Fitting an antibody to a charged helical surface

A surface that mixes charged and oily side chains poses a chemical problem: a binder must cover the nonpolar parts without stripping water from polar groups and leaving them unpartnered. The target here, a 4-oxalocrotonate tautomerase-like domain-containing protein, presents such a site. It is largely helical, with tyrosine, leucine and proline set among acidic residues and an arginine. All the structures and changes in binding described here are computed predictions, not measurements.

Target sequence: MPLMFLHYTEGAFTKSALDSVAQRLMYDSEELEKIPATPFNLSTNWIYTHEYPTSAMYHSGRTGGGRHFITLEINVITGGYSATTKTEFIKRATDAIAEFGKLPEGEPRRVYVVMREVAEANWGFDGKTINLEELRGSTDESIKPL

Starting antibody Fv: VH: QVQLQESGPGLVKPSETLSLTCTVSGGAVGDVVYLWGWIRQPPGKGLEWIGSIIGKRITFYNPSLKSRVTISVDTSKNQFSLKMNSMTAADTAVYYCARGSALLGGGGGGGPLGAFAYWGQGTLVTVSS VL: QSALTQPPSVSGAPGQRVAISCTGSSANIGDDYYVHWYQQLPRTAPKLLIYGNNKRPSGVPDRFSGSQSGTSASLVITGLQPEDEADYFCQSLGDFFFNSVFGTGTKVTVL

Modelled complex:
């Protein structure tokens, strides 16, 4: 059930690469959250993408850093991810972004992965707050996806 | 090159559990870019998809079989497995393991989403007393 | 379980054109769903022949082509050869993500 926002500068991804990285982020985040992979539960994983003109990206207070500045923001339910699981997701997400964005080798990857924990009471869907225990017990594969 | 090989018993008694393993060379079984599937074919009949797995936990099962099917992964051996409970004579078939792509872009996996580009040779499983 | 509907058999003389239909519903064949095709020679594993409606893997002759329109897909074989005598299966996603569904199968006979 993670909610993600992928920010990148123009030219960082081809359309095919963007599709692949978005799917990989969905699969990795769902696998690590350990909620049953029903059609409905998978359909609650959303990624919004935003492409920025290179002139809108500032690095050290200036523009012109090129197309390799990428930030993934991910909201997760408090208690859904352990410290170990967060470390693993950050690694997998960075690896996927670097691969499909063709980031330069031999230097630090210009990728932030920022994970936010959101308490159940602060996360609404369909006008109701969510419950992690209910989600982890939700095995009915007949519920239609969104 | 990618190679898949089914292994397991060729004969299973009615009501017992079938266990099959697919050993893979070429592609990490736990990598979420690949779709690992089981498909069966009763003698003289068509193909029936049993189920698939992405990564270690994302499973998809044929609704008509899901109550008695489990697909799992062993990343240390680069294998994925099928368990099917309560076998009957109707379950006699050739069982195939296969690799497909989990990605829309169809990188390296032999095509876009859900296409199975690599197949094992198949193993005949007969259910008989 | 829903199966995609295919004719049980089609036939043609060498050099002729044959077409195999694959009919589903909007839930499994449409704009957001890909249709794949497999060739199965006697006593062998299926081989991916067409993927993504109309793309050929390396090594598949260009006399094989695929298309999709509405809730139907089609495999066309032009210049039919004796080695094309096989069973052909379509496949698409089912009602849920990677829930695959295979067609009923079509036997192609070369006269």
């Amino acid at each position: 059930m993670p909610l993600m926002f992928l920010h990148y500068t123009e030219g960082a991804f081809t359309k095919s690469a963007l599709d692949s990285v978005a799917q990989r982020l969905m699969y990795d985040s769902e696998e690590l959250e350990k909620i049953p992979a029903t059609p409905f539960n998978l359909s609650t994983n959303w990624i919004y993408t935003h492409e920025y003109p290179t002139s809108a990206m500032y690095h050290s207070g200036r523009t012109g850093g090129g197309r390799h500045f990428i930030t993934l923001e991910i909201n997760v339910i408090t208690g859904g991810y352990s410290a170990t699981t967060k470390t693993e997701f950050i690694k997998r997400a960075t690896d996927a972004i670097a691969e499909f964005g063709k980031l330069p080798e031999g230097e630090p990857r210009r990728v932030y992965v920022v994970m936010r924990e959101v308490a159940e009471a602060n996360w609404g869907f369909d006008g109701k707050t969510i419950n992690l225990e209910e989600l982890r017990g939700s095995t009915d594969e007949s519920i239609k996806p969104l | 090159q990618v190679q898949l090989q089914e292994s397991g018993p060729g004969l299973v008694k009615p009501s017992e559990t079938l266990s099959l393993t697919c050993t893979v060379s070429g592609g990490a079984v736990g990598d979420v870019v690949y779709l690992w599937g089981w498909i069966r074919q009763p003698p003289g009949k068509g193909l029936e998809w049993i189920g698939s797995i992405i990564g270690k936990r994302i499973t998809f099962y044929n609704p008509s079989l899901k109550s008695r099917v489990t697909i799992s992964v062993d990343t240390s051996k680069n294998q994925f497995s099928l368990k099917m409970n309560s076998m009957t004579a109707a379950d006699t078939a050739v069982y195939y393991c296969a690799r497909g792509s989990a990605l829309l872009g169809g990188g390296g996996g032999g095509g876009p989403l859900g296409a199975f580009a690599y197949w094992g040779q198949g193993t005949l499983v007969t259910v008989s007393s | 379980q829903s199966a995609l509907t295919q004719p049980p058999s089609v036939s043609g003389a060498p050099g002729q054109r044959v077409a195999i239909s694959c009919t589903g519903s909007s839930a499994n064949i449409g704009d957001d769903y890909y249709v794949h095709w497999y060739q199965q020679l006697p006593r062998t594993a299926p081989k991916l022949l067409i993927y993504g409606n109309n793309k050929r893997p390396s090594g598949v002759p260009d006399r094989f082509s695929g298309s999709q329109s509405g809730t139907s897909a089609s495999l066309v074989i032009t210049g039919l050869q004796p080695e094309d005598e096989a069973d052909y299966f379509c496949q698409s996603l089912g009602d849920f993500f990677f829930n695959s569904v295979f067609g009923t199968g079509t036997k192609v006979t070369v006269l």

Binder residues carry the label HC (heavy chain) or LC (light chain), and unlabelled residues belong to the target. Numbering runs sequentially along each chain and follows no antibody scheme. At the start, HC V32, HC I54, HC I58, HC A102 and LC F98 gather around Y27, while the backbone of CDR-H2 hydrogen bonds to E31. Each round alters the parent sequence, meaning the best design so far, and is judged against it.

Round 1 changes L to F at position 104 of HC, in CDR-H3. The leucine rests against Q23 and hydrogen bonds to it through its backbone. Binding to the target is computed for this variant, and the result is a loss relative to the parent sequence. No reliable bound structure emerges, so contacts cannot explain the loss, though a rigid ring may be hard to fit here. The leucine stays.

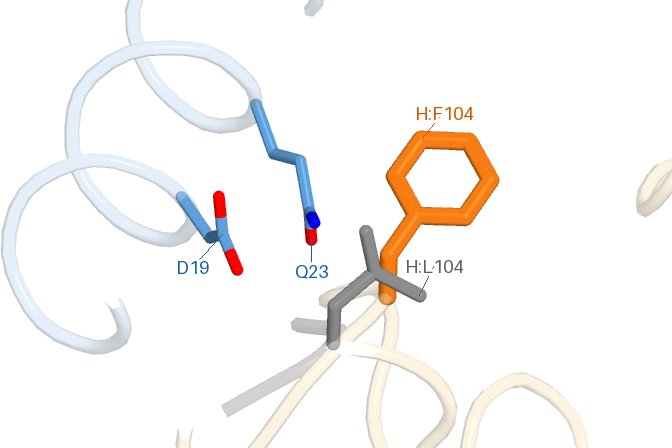
L to F at HC position 104 near target D19 and Q23, with the old side chain gray, the new one orange and target residues blue. In every panel, a dashed line is a polar contact in that particular model; some don't hold up in repeat predictions, and the text doesn't count them.

Round 2 changes K to T at position 56 of HC, in CDR-H2. The lysine lies against E31, and its backbone hydrogen bonds to that residue. In this mutant, predicted target binding is enhanced. Threonine keeps the backbone bond and adds one from its hydroxyl to E31. A short, well-placed donor probably serves this carboxylate better than a long, flexible cation. The gain comes even though HC D31 loses its salt bridge with R24 and HC V32 loses contact with R24 and D28. This variant becomes the parent sequence.

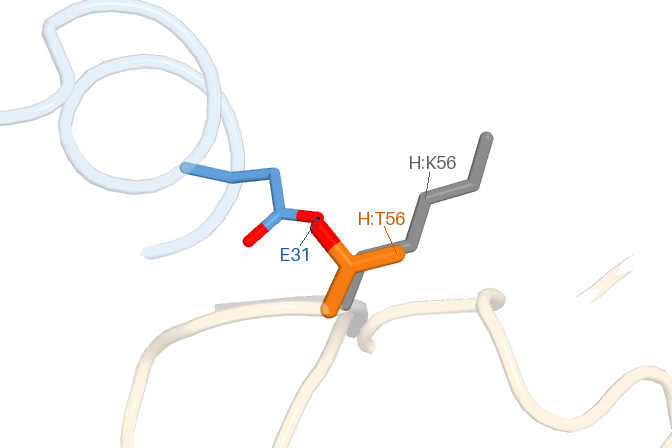
K to T at HC position 56, beside target E31.

Round 3 changes T to I at position 59 of HC, a CDR-H2 residue that only grazes A37. Edited this way, the binder is predicted to hold the target about as strongly. Isoleucine also just brushes A37, so its extra hydrocarbon probably finds little to cover. The replacement is not kept.

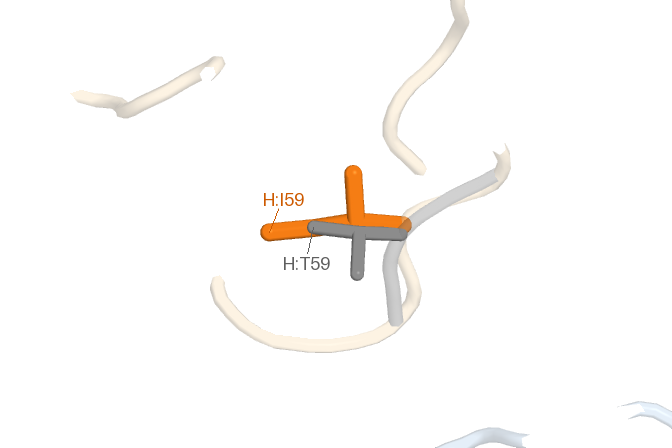
T to I at HC position 59, with no target residue near enough to draw.

Round 4 changes G to Y at position 55 of HC, where CDR-H2 makes faint contact with E31. The predicted binding verdict for this replacement is greatly worsened. The variant cannot be placed on the target with confidence. Glycine permits close approaches and unusual backbone angles, so tyrosine may crowd the helix or distort the loop that holds E31. The glycine remains.

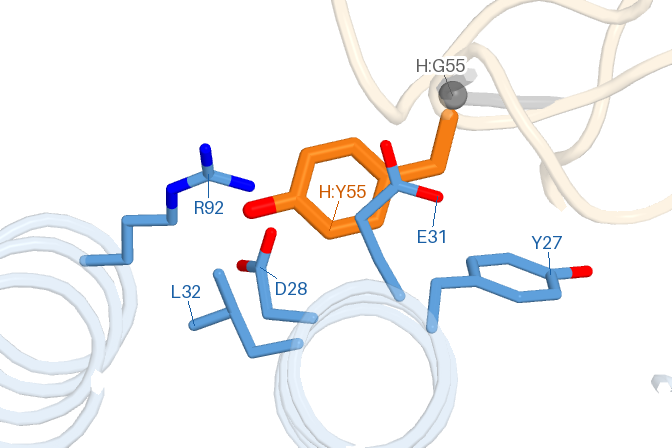
G to Y at HC position 55, with the variant laid onto the parent's pose near target Y27, D28, E31, L32 and R92.

Round 5 changes G to L at position 106 of HC, a CDR-H3 residue that skims S16. When binding is modelled for this variant, the result is rough parity with the parent sequence. Leucine makes only glancing contact with S16 and S20, which suggests an edge position with room for a side chain but little to gain from one. The parent sequence stands.

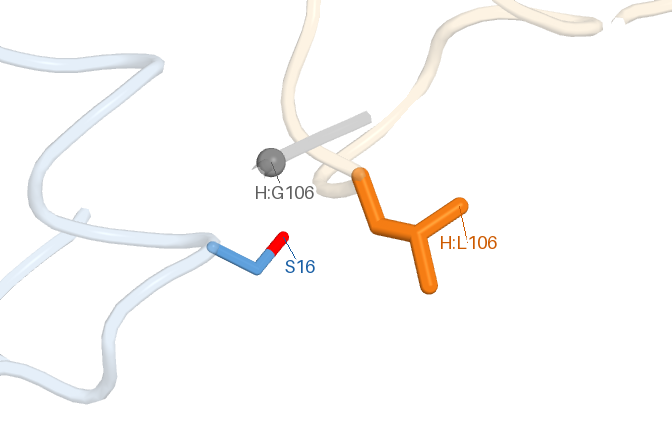
G to L at HC position 106 near target S16, with the old binder laid onto the new pose.

Round 6 changes I to W at position 54 of HC, in CDR-H2, where isoleucine sits against Y27. For this mutant, computed target binding is sharply diminished. There is no dependable pose to inspect, but the broad indole ring plausibly overfills the space beside Y27. Hydrophobic surface is useful only if it fits, and the isoleucine is retained.

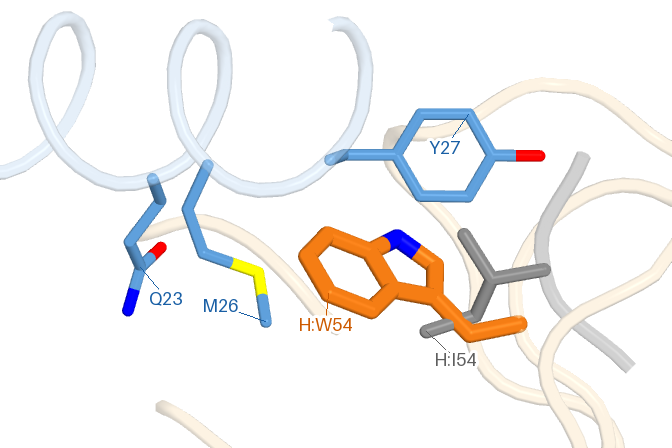
I to W at HC position 54, with target Q23, M26 and Y27.

Round 7 makes two replacements: L to G at position 104 of HC, and N to F at position 99 of LC, in CDR-L3. The leucine contacts Q23 through both side chain and backbone, while the asparagine has no consistent target contact. With both replacements, the binder is expected to bind more strongly.

HC G104 keeps the backbone hydrogen bond to Q23, and LC F99 has no settled partner in this model. Elsewhere, HC R57 gains a hydrogen bond to the backbone of E33 and leaves K34, and HC I58 leaves A37. Less bulk at HC position 104 may ease the fit, consistent with round 1, and separating the arginine from K34 may reduce repulsion between positive charges. Neither replacement is tested alone, so neither can take the credit. Both enter the parent sequence.

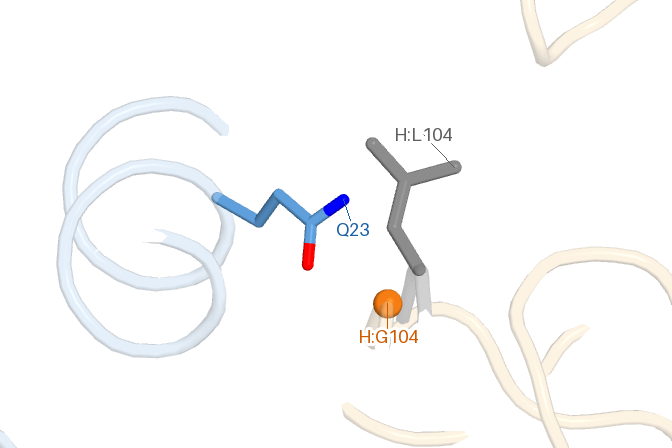
L to G at HC position 104, beside target Q23.

Round 8 changes V to S at position 33 of HC, a CDR-H1 residue that leans on R24. The computed verdict on binding is steady. Serine hydrogen bonds to R24, and LC F97 picks up contact with L42. The polar bond seems roughly to repay the lost packing, perhaps because water already satisfies these groups well. The valine stays.

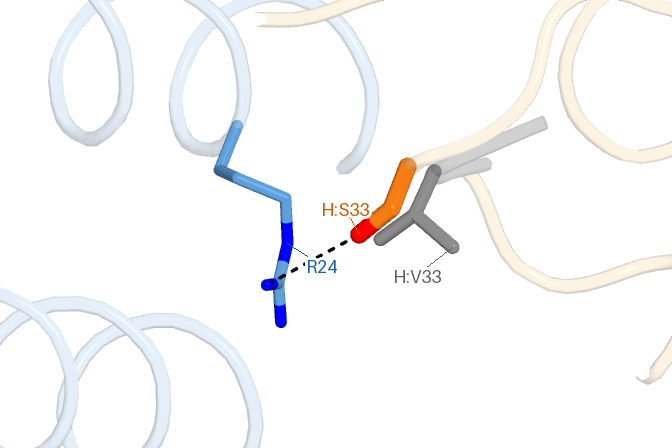
V to S at HC position 33, beside target R24.

Round 9 changes I to T at position 58 of HC. In the parent sequence, this CDR-H2 isoleucine nestles among Y27, E30, E31 and L42. Binding is predicted for the variant, and the result is a loss against the parent sequence. Threonine contacts A37 instead, while HC R57 returns to K34 and loses its bond to the E33 backbone. The smaller, polar side chain probably leaves the nonpolar patch underfilled and lets the loop shift. The replacement is dropped.

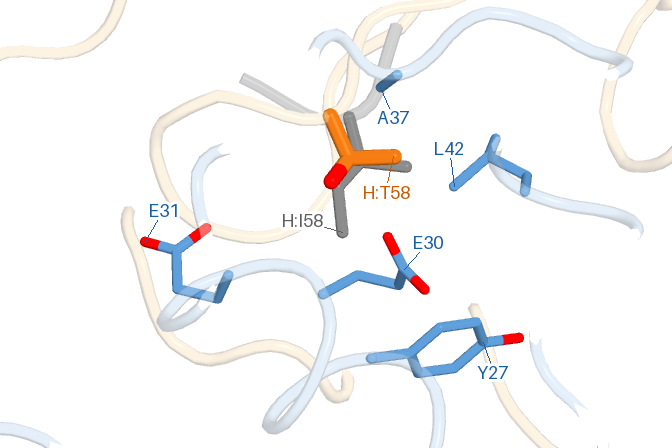
I to T at HC position 58, among target Y27, E30, E31, A37 and L42.

Round 10 changes F to L at position 98 of LC, a CDR-L3 residue whose ring now rests on L42. The mutant's modelled target binding is enhanced. Leucine itself only brushes Y27, but nearby LC F96 gains packing against P39, L42 and S43. The benefit therefore looks indirect, with a smaller residue letting a neighbouring ring settle onto the target. HC K66 loses its salt bridge with E141 along the way. The variant becomes the parent sequence.

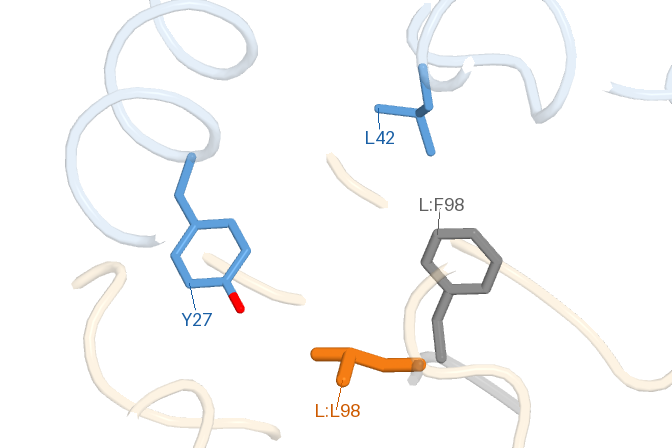
F to L at LC position 98, with target Y27 and L42.

Round 11 changes R to S at position 57 of HC, in CDR-H2. The arginine side chain hydrogen bonds to the backbone of E30, E33 and I35, and its own backbone bonds to E31. So edited, the binder is predicted to bind far less strongly. Serine retains only the bond to E31. HC I58 also loses L42, and HC K66 loses a hydrogen bond to the E141 backbone. Arginine's long reach and fan of donors likely suit the exposed carbonyls where the target helix ends, a span serine cannot cover. The arginine is kept.

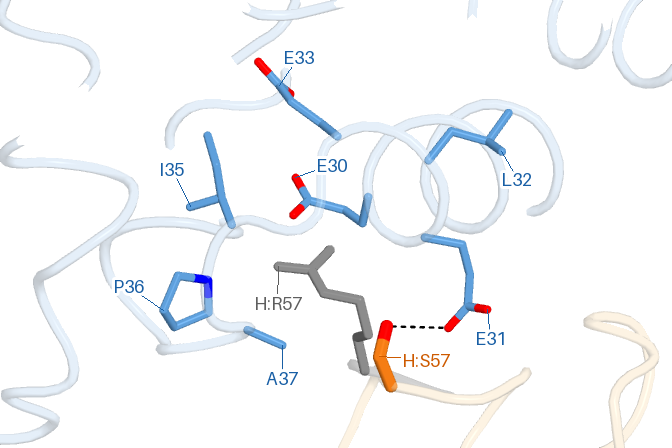
R to S at HC position 57, with target E30, E31, L32, E33, I35, P36 and A37.

Round 12 changes V to T at position 32 of HC, in CDR-H1. In the current parent, the valine touches R24, Y27 and E31. The verdict for predicted binding is essentially unchanged. Threonine, similar in shape, stays against Y27 and hydrogen bonds to R24 and D28. The cost of taking these polar groups out of water may cancel what the bonds supply. The parent sequence carries on as it is.

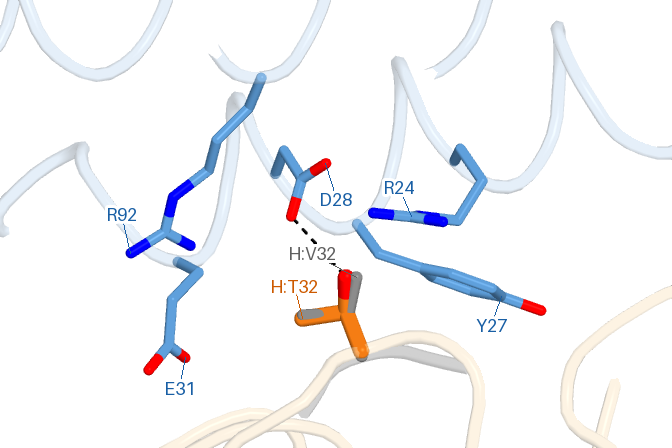
V to T at HC position 32, among target R24, Y27, D28, E31 and R92.

Round 13 pairs G to E at position 105 of HC with F to L at position 96 of LC. The CDR-H3 glycine lightly touches D19 and Q23, and the CDR-L3 phenylalanine lies against P39, L42, S43 and P145. Binding is computed for the double variant, and the result is a large loss relative to the parent sequence.

HC E105 finds no lasting contact, and LC L96 merely grazes P145. LC F97 shifts from Y27 to P39 and S43, and HC K66 trades its bond to the E141 backbone for a salt bridge. Lost aromatic packing is a plausible cause, as is a new negative charge near D19, and this round cannot separate them. Neither replacement is kept.

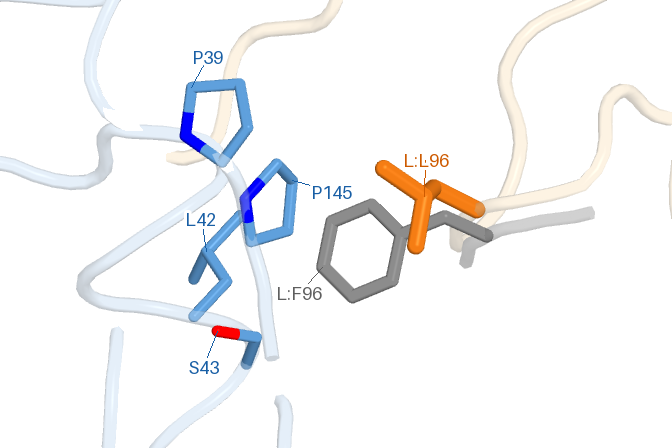
F to L at LC position 96, with target P39, L42, S43 and P145.

Round 14 changes I to Y at position 54 of HC, the CDR-H2 isoleucine that contacts Y27. In this mutant, expected target binding is greatly diminished. As with tryptophan, no trustworthy complex results. Together the two variants suggest that this space suits a compact aliphatic group better than a large ring. The isoleucine stays.

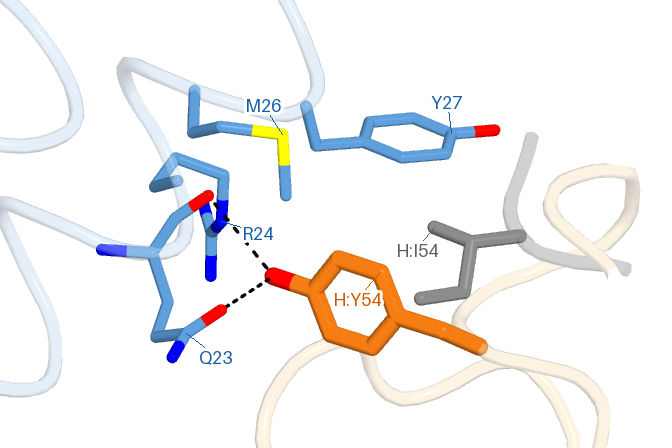
I to Y at HC position 54, with target Q23, R24, M26 and Y27.

Round 15 changes V to I at position 32 of HC, where valine meets R24, Y27 and E31. With this replacement, the binder is predicted to bind less strongly. Isoleucine keeps R24 and Y27 and touches D28 in place of E31, while HC V33 loses contact with R24. Since the valine-sized threonine is tolerated, the added carbon probably nudges CDR-H1 out of place. The valine is retained.

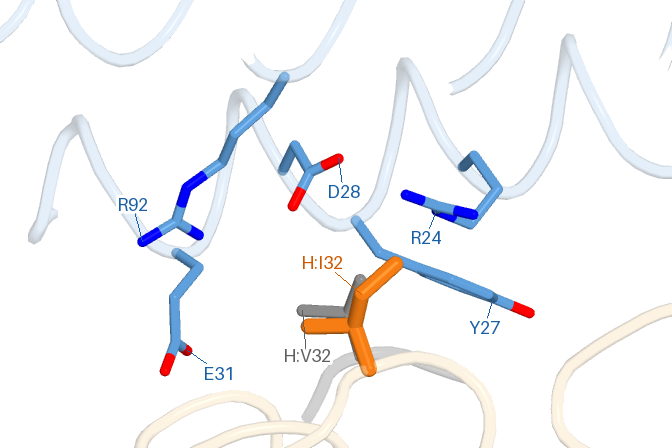
V to I at HC position 32, among target R24, Y27, D28, E31 and R92.

The best design overall is the one from round 10, with a confidently modelled interface and far better predicted binding than the start. It carries K to T at position 56 and L to G at position 104 of HC, together with F to L at position 98 and N to F at position 99 of LC.

Final sequence: VH: QVQLQESGPGLVKPSETLSLTCTVSGGAVGDVVYLWGWIRQPPGKGLEWIGSIIGTRITFYNPSLKSRVTISVDTSKNQFSLKMNSMTAADTAVYYCARGSALGGGGGGGGPLGAFAYWGQGTLVTVSS VL: QSALTQPPSVSGAPGQRVAISCTGSSANIGDDYYVHWYQQLPRTAPKLLIYGNNKRPSGVPDRFSGSQSGTSASLVITGLQPEDEADYFCQSLGDFFLFSVFGTGTKVTVL

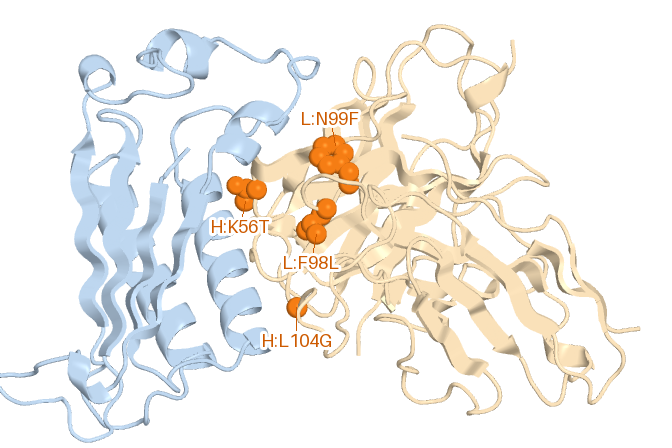
The whole final complex, with the target pale blue, the binder pale orange and the side chains that differ from the start as orange spheres.

For this target, the predictions favor a close-fitting collar of aliphatic side chains around Y27, supplied by HC V32, HC I54, HC I58, HC A102 and HC L103. Beside it they favor precisely placed hydrogen bonds: a short hydroxyl at HC position 56 for E31, and arginine at HC position 57 for the backbone of E30, E33 and I35. HC position 104 needs no side chain to bond with Q23. Aromatic rings are favored in CDR-L3, where LC F96 covers the patch around P39 and L42, LC F97 meets M26 and Y27, and LC F99 reaches P39 in the final model, with a smaller leucine at LC position 98 apparently leaving them room.

The predictions argue against large rings at HC positions 54, 55 and 104, extra bulk at HC position 32, short polar residues at HC positions 57 and 58, and the combination of glutamate at HC position 105 with leucine at LC position 96. They show no clear reward for adding hydrocarbon at the fringe, at HC positions 59 and 106, or for exchanging packing for hydrogen bonds at HC positions 32 and 33.